Designing a nanobody against a bacterial glutaredoxin domain-containing protein

The nanobody covers a surface of helices and adjoining loops on its target, a bacterial glutaredoxin domain-containing protein. Nonpolar side chains, including several prolines, lie there alongside charged and polar groups. All structures and binding effects described here are computed predictions, not laboratory measurements.

Target sequence: MQAKIIVYTTPLCAPCEVLKRILTTEGLAFEVRDLMGDEAGAKLMQEQGIRSAPALSINGEIYGGDDLNPDRLVVLLDL

Starting nanobody: EVQLVESGGGLVKPGGSLRLSCAASGFTIRDYSMFWFRQAPGKEREFVSAILTNGRTYYADSVKGRFTISRDNAKNSLYLQMNSLRAEDTAVYYCVTLISSPLDKDFYWGQGTLVTVSS

Computed backbone of the complex, before any changes:
């Protein structure tokens, strides 16, 4: 079963671009949601205590902040 | 403190090659992921390449197969070898690192070096 991955972004987010490139290169399918136009996504991040992009949902589990450092992301995604 | 100084930009004809360098100070390049971004006139900055601490490398589709990111830990320097250059590669190229904060946008950026690809 392939994990369901959602990347939450904002405009002009260099860390978001790095995250998306890693996922693409590793062959992982993902959906992108821009928090400026996704009220449900913004509410979800607020509920999880995540204050800024990028954020990553993997099968509904939300990750943000230091978990998304590129070096830690390799471990998180089991690469 | 943390400084990133790019060099090696210039004017080159299509099909040519350039090697960009980035001298880092204030931190040890071995211990941090390093990136190249670029910004063409009138456009937003875009990802070019990354090298992670474990040695994995990543490239934008537009440069894959033509550009190679590398680093020399002894010289505390990052490099971008650019081959088969095209007019579309014309941009200011930035050396970038992420050193801190679990929050976003703590990238440190160099001042940039201009690459112009023109007949």
């Amino acid at each position: 079963m392939q994990a369901k991955i959602i990347v939450y972004t904002t405009p002009l987010c260099a860390p978001c671009e790095v995250l998306k490139r890693i996922l693409t290169t590793e062959g992982l399918a993902f959906e992108v949601r821009d928090l400026m136009g996704d009220e449900a996504g913004a509410k979800l991040m607020q509920e999880q205590g995540i204050r800024s992009a990028p954020a990553l949902s993997i099968n509904g589990e939300i990750y943000g902040g230091d978990d998304l450092n590129p070096d830690r992301l390799v471990v998180l995604l089991d690469l | 403190e943390v400084q990133l100084v790019e060099s090696g930009g210039g004017l080159v004809k299509p099909g040519g090659s350039l090697r960009l360098s980035c001298a880092a100070s204030g931190f040890t390049i071995r211990d941090y992921s390093m990136f190249w971004f670029r910004q063409a006139p009138g456009k937003e900055r875009e990802f070019v390449s990354a090298i992670l601490t474990n040695g994995r490398t990543y490239y934008a589709d537009s440069v894959k197969g033509r550009f190679t990111i590398s680093r020399d830990n002894a010289k505390n320097s990052l490099y971008l070898q650019m081959n088969s250059l095209r007019a579309e590669d014309t941009a200011v190229y930035y050396c970038v690192t992420l050193i801190s904060s679990p929050l976003d946008k703590d990238f440190y950026w160099g001042q940039g070096t201009l690459v112009t690809v023109s007949s």

Residues are numbered sequentially along each chain, not by an antibody scheme. Every substitution is in the binder, whose variable loops are CDR1, CDR2 and CDR3. Each variant is made from and compared with the template, the best design so far.

Q: Binder Phe35 in CDR1 rests against target Val18 and Pro70, while Lys105 in CDR3 grazes target Pro15. What do F35M and K105Y do together?

A: The predicted effect is positive, and this variant becomes the template. Met35 keeps only the Val18 contact, Tyr105 lies against target Pro15, Pro54, Gly65 and Leu68, and binder Ser100 gains a hydrogen bond to target Asp66. The ring's broad packing may explain the gain, though this pair alone cannot assign credit.

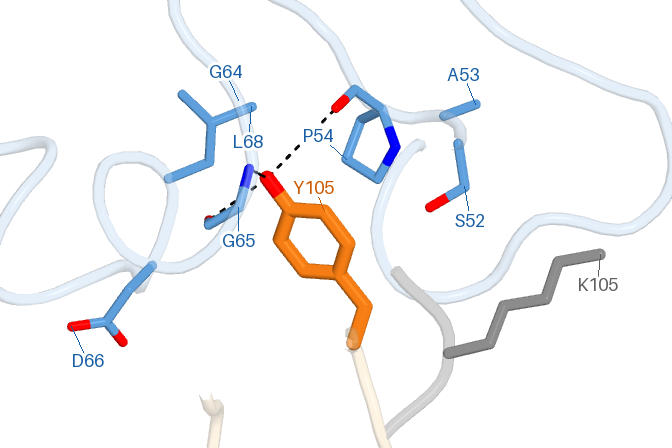
K105Y near target Pro54, Gly65 and Leu68, with the old binder overlaid on the new pose (old side chain gray, new orange, target residues blue). In every panel, a dashed line is a polar contact in that particular model; the description keeps to bonds found in a majority of the models.

Q: Binder Met35 touches target Val18. What happens when M35F restores the ring?

A: The score is essentially unchanged, and the template keeps methionine. Phenylalanine regains target Pro70 without benefit, which points to K105Y as the source of the preceding gain.

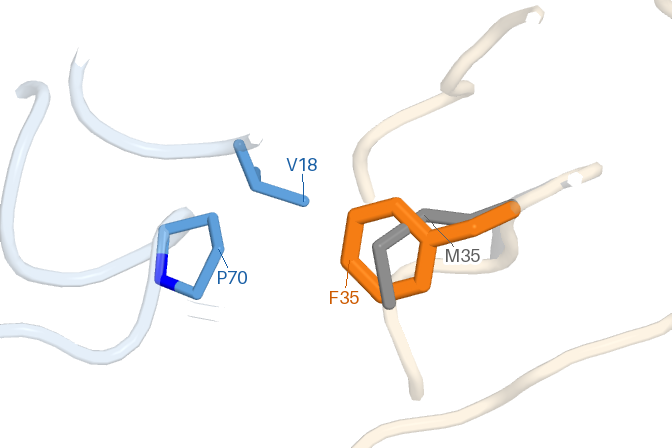
M35F beside target Val18 and Pro70.

Q: In the template, Pro102 of CDR3 has no lasting target contact. How does P102G fare?

A: It is superior by the score and is carried forward. Gly102 only brushes target Asp66, so direct contact explains little. Removing proline's rigid ring may let the loop settle more favorably.

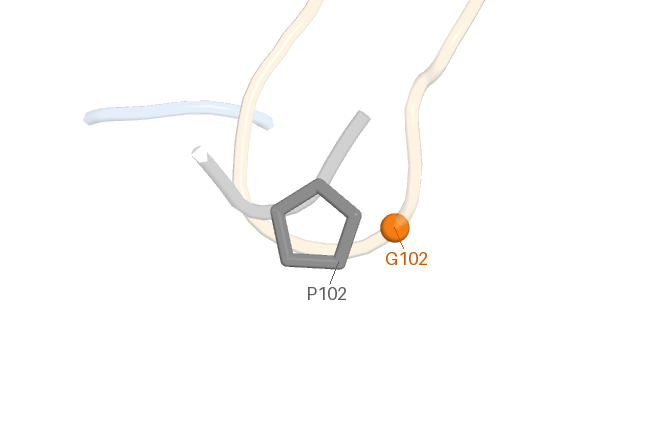
P102G, with the old binder overlaid on the new pose.

Q: Ile99 in CDR3 also lacks a consistent target contact. What follows from I99M?

A: The predicted effect is negative. Met99 finds no steady partner either. Some packing appears elsewhere, but binder Leu103 loses its backbone hydrogen bond with target Asp66, and binder Tyr105 leaves target Asn69, suggesting an indirect effect on loop shape.

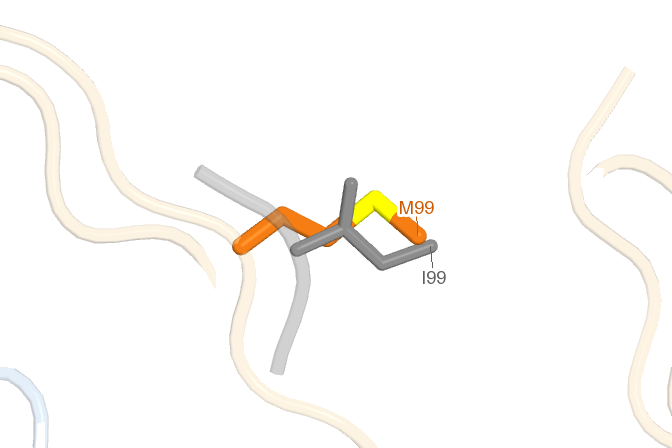
I99M, with no target residue close enough to draw.

Q: Ser33 in CDR1 hydrogen-bonds to target Asp71. Tyr58 in CDR2 lies against target Ile22, Thr25 and Glu26, and hydrogen-bonds to that glutamate. What comes of S33K with Y58K?

A: The variant is far inferior by the score and cannot be placed reliably on the target. Although both lysines replace neighbors of acidic residues, opposite charge apparently cannot make up for the original fit. Either substitution could be responsible.

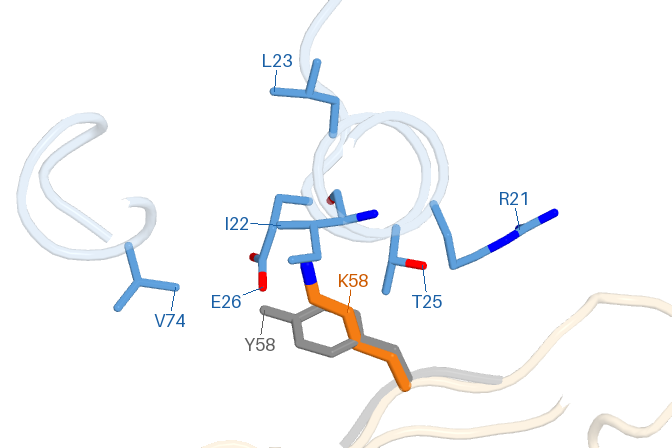
Y58K overlaid on the template's pose, near target Ile22, Thr25 and Glu26.

Q: Phe107 in CDR3 covers target Ala14, Pro15 and Val18. What does adding a hydroxyl through F107Y do?

A: The predicted effect is neutral, so the template stands. Tyr107 keeps Ala14 and Pro15 but loses Val18, and binder Tyr105 loses target Pro15. Either aromatic ring seems adequate here.

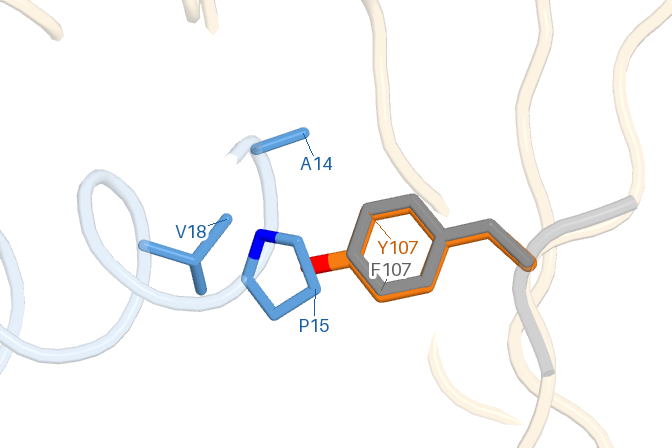
F107Y beside target Ala14, Pro15 and Val18.

Q: Asp104 in CDR3 lightly touches target Ser52, Gly65 and Asp66. How does the charge reversal D104R perform?

A: It scores about level with the template and is not adopted. Arg104 merely skims Gly65 and Asp66, probably too loosely for its charge to matter.

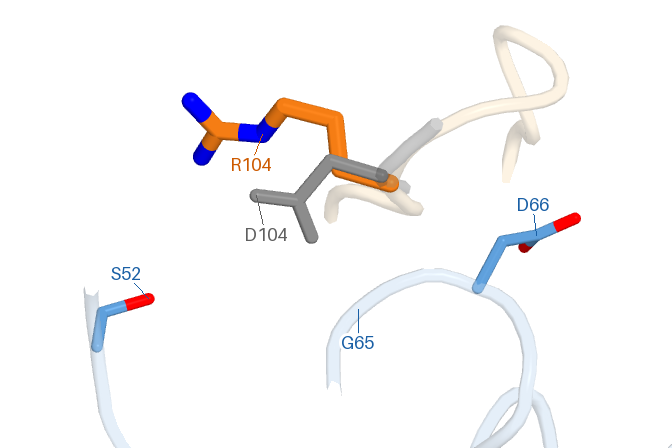
D104R near target Ser52, Gly65 and Asp66.

Q: Tyr59 in CDR2 has only a glancing contact with target Arg21. What is the effect of Y59E?

A: By the score, the variant is inferior. Glu59 forms no salt bridge with Arg21 and still hardly touches it, while binder Tyr105 loses its packing against target Asn69. The local contacts do not explain the decline.

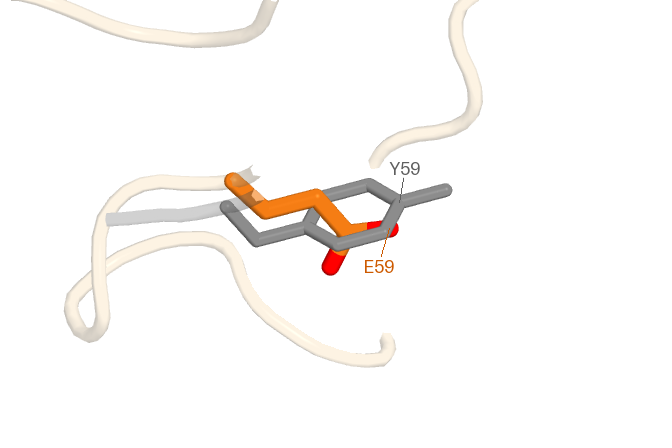
Y59E, with no target residue close enough to draw.

Q: Binder Tyr105 now sits against target Pro15, Leu68 and Asn69. How does Y105L compare?

A: Its predicted effect is negative. Leu105 contacts target Gly65, Asp66, Leu68 and Asn69 but misses Pro15. Aromatic rings often stack well against proline, which may be what leucine cannot supply.

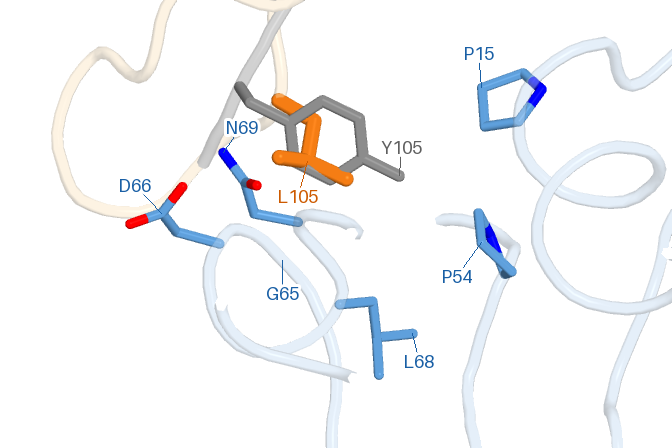
Y105L among target Pro15, Gly65, Asp66, Leu68 and Asn69.

Q: Leu103 in CDR3 shares a backbone hydrogen bond with target Asp66. What if L103G accompanies Y105L, which replaces the ring touching target Pro15, Leu68 and Asn69?

A: The pair is inferior by the score. Gly103 preserves the bond, which needs no side chain, and Leu105 makes the same contacts as it does alone. Losing the tyrosine may be enough to account for the result.

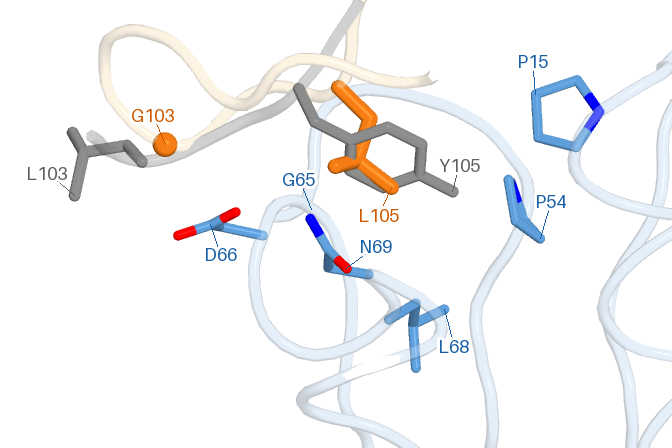
L103G and Y105L near target Pro15, Asp66, Leu68 and Asn69.

Q: Binder Tyr58 spans target Ile22, Thr25 and Glu26. What does Y58K do by itself?

A: The predicted effect is strongly negative, and no dependable binding arrangement emerges. Tyrosine offers both a flat packing surface and a hydrogen bond to Glu26, a combination that flexible lysine probably cannot reproduce.

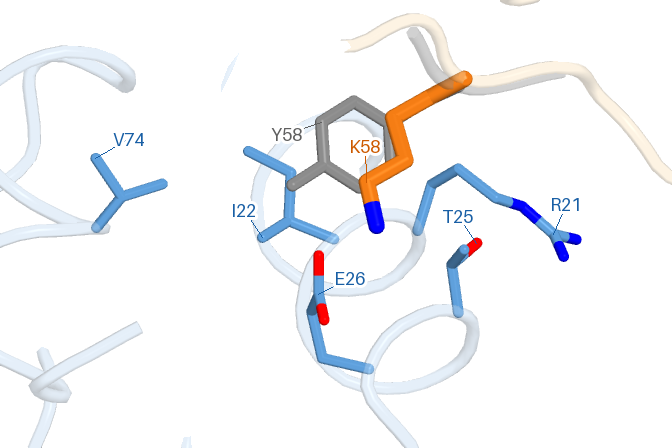
Y58K overlaid on the template's pose, beside target Arg21, Ile22, Thr25 and Glu26.

Q: Binder Ser33 hydrogen-bonds to target Asp71 through both backbone and side chain. How does S33N fare?

A: It is far inferior by the score, and its placement is uncertain. Asparagine is polar too, but its larger amide may not fit the geometry that serine's short hydroxyl satisfies.

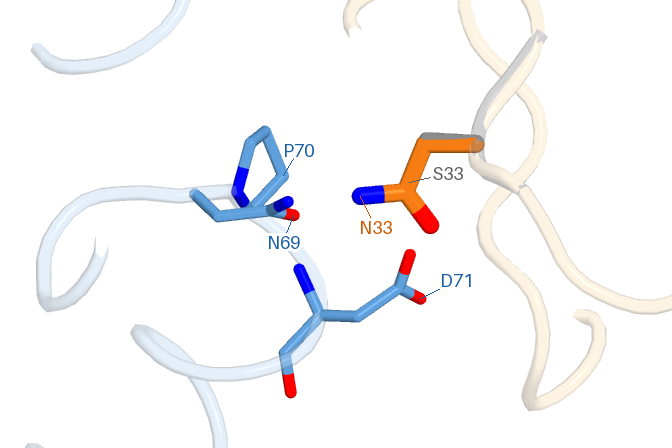
S33N overlaid on the template's pose, near target Asn69, Pro70 and Asp71.

Q: Binder Met35 leans on target Val18. What results from M35V?

A: The predicted effect is negative. Val35 still touches Val18, and binder Tyr105 gains target Pro54, but binder Arg56, Leu98 and Leu103 lose interactions with target Leu79, Pro70 and Asp66, respectively. Since methionine and phenylalanine both serve, valine may fill too little space.

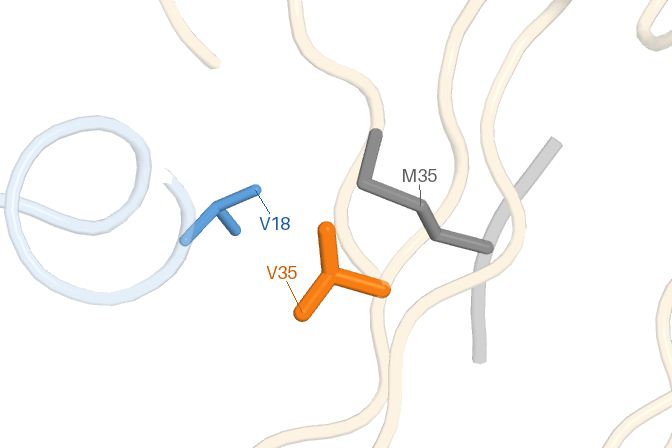
M35V beside target Val18.

Q: Leu52 in CDR2 rests on target Pro70. What does L52F do?

A: This variant is far inferior by the score, with no trustworthy model of the complex. The bulkier ring may crowd Pro70 and disturb the neighboring hydrogen bonds to target Asp71.

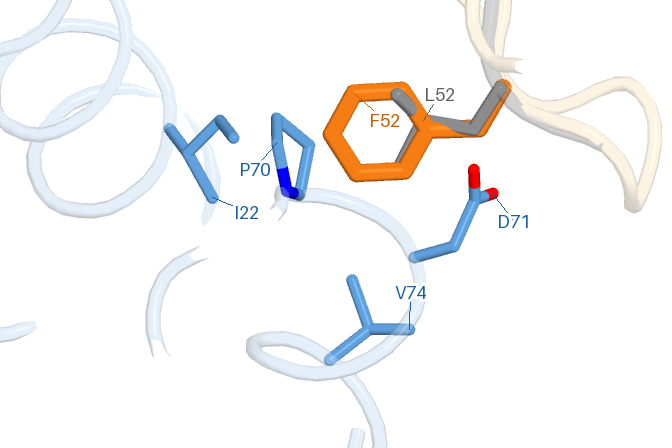
L52F overlaid on the template's pose, near target Ile22, Pro70, Asp71 and Val74.

Q: Leu98 in CDR3 also contacts target Pro70. What is the outcome of L98S?

A: The predicted effect is positive, and the variant becomes the template. Ser98 trades that packing for a hydrogen bond to target Asn69. Binder Leu52 also reaches target Val74, and binder Tyr105 hydrogen-bonds to the backbone of target Leu68. A small hydroxyl side chain plausibly suits the asparagine and allows closer seating.

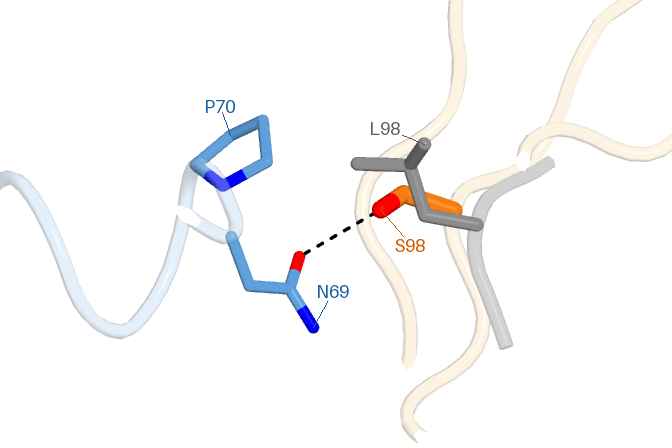
L98S beside target Asn69 and Pro70.

Q: Asn54 in CDR2 grazes target Asp71 and Val74, and binder Phe107 covers target Ala14, Pro15 and Val18. How do N54R and F107R perform together?

A: Their predicted effect is strongly negative, and the binder's position cannot be assigned with confidence. Either long, charged side chain might disrupt the fit, and this variant does not separate them.

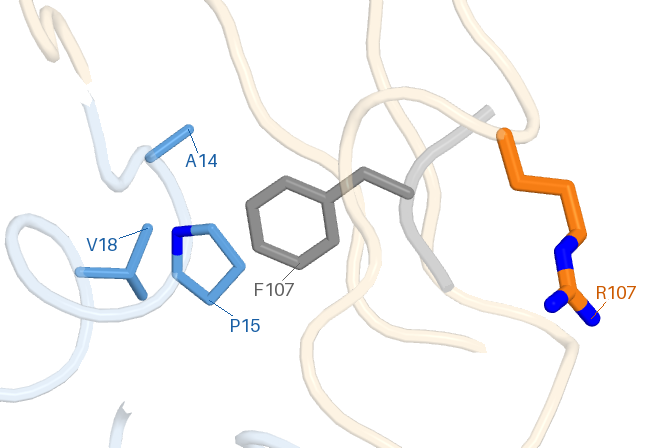
F107R overlaid on the template's pose, near target Ala14, Pro15 and Val18.

Q: Binder Asp104 skims target Gly65 and Asp66. What about D104H?

A: The score hardly moves, and aspartate stays. His104 makes the same faint contacts, consistent with a tolerant position at the edge of the interface.

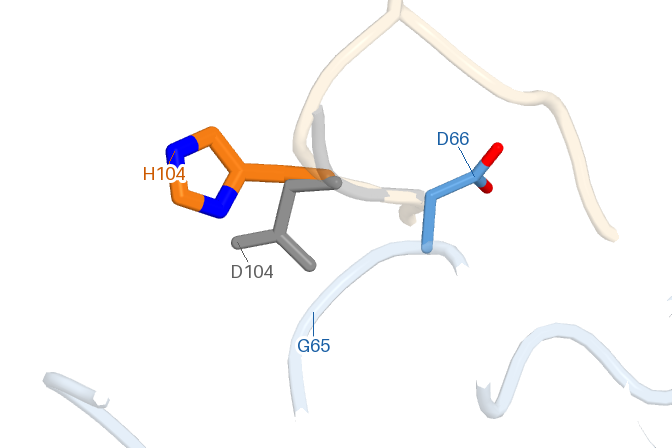
D104H near target Gly65 and Asp66.

Q: Ser100 in CDR3 hydrogen-bonds to target Asp66. How does S100H compare?

A: It is inferior by the score. Yet His100 hydrogen-bonds to target Asp66 and Asn69 and packs against both, as well as target Arg72. These added contacts do not explain the result, though strain or the cost of burying polar groups might.

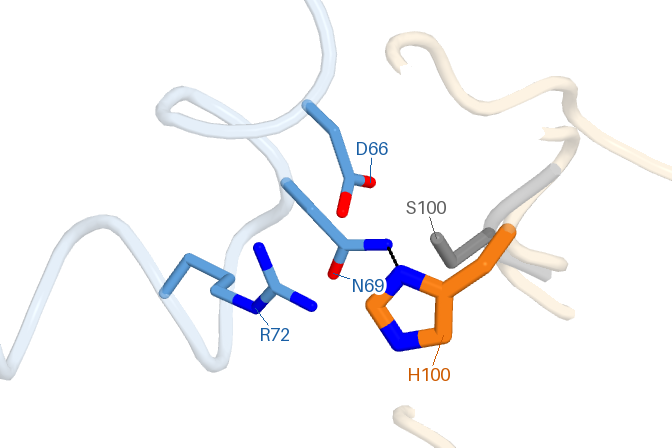
S100H among target Asp66, Asn69 and Arg72.

Q: Binder Phe107 lies over target Ala14, Pro15 and Val18. What does F107R do alone?

A: The predicted effect is strongly negative. Arg107 holds no steady target contact. Other CDR3 contacts appear, but binder Ser98 and Ser100 lose their side-chain hydrogen bonds, and binder Leu52 leaves target Val74. This nonpolar patch accepts phenylalanine or tyrosine but probably offers a charged group nothing in exchange for shedding water.

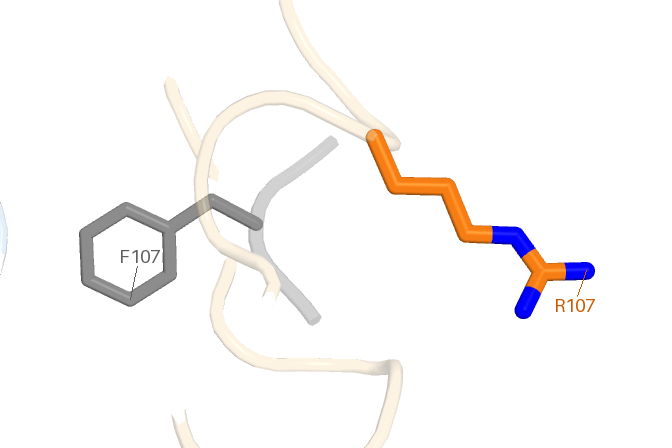
F107R, with the old binder overlaid on the new pose.

The best design overall carries F35M, L98S, P102G and K105Y, and is far superior to the start by the score.

Final sequence: EVQLVESGGGLVKPGGSLRLSCAASGFTIRDYSMMWFRQAPGKEREFVSAILTNGRTYYADSVKGRFTISRDNAKNSLYLQMNSLRAEDTAVYYCVTSISSGLDYDFYWGQGTLVTVSS

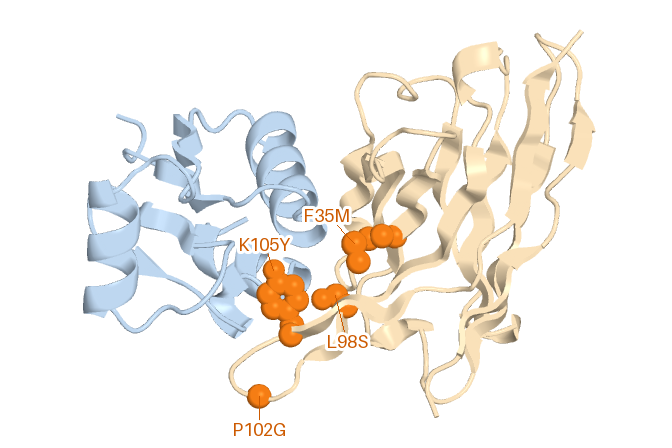
The final complex, with the target pale blue, the binder pale orange and side chains that differ from the start as orange spheres.

The predictions favor aromatic side chains at three binder positions: Tyr58 against target Ile22, Thr25 and Glu26, Tyr105 between target Pro15 and Leu68, and phenylalanine or tyrosine at 107 over target Ala14 and Pro15. Methionine or phenylalanine at binder position 35 covers target Val18. The binder's framework residues Phe37, Phe47 and Trp109 add packing, and its Arg56 and Asp61 form salt bridges with target Glu26 and Arg21, respectively, although no variant tests these.

Facing target Asp71, Asn69 and Asp66, the predictions favor small hydrogen-bonding residues, namely binder Ser33, Ser98 and Ser100, with binder Thr53 also bonding to Asp71. They prefer leucine at binder position 52 and glycine at 102, while 104 tolerates different charges. They disfavor replacing the binder's aromatic residues at 58, 59 or 107 with the charged ones tried, adding bulk at 33, 52 or 100, shrinking 35 or 105, and exchanging Ile99 for methionine.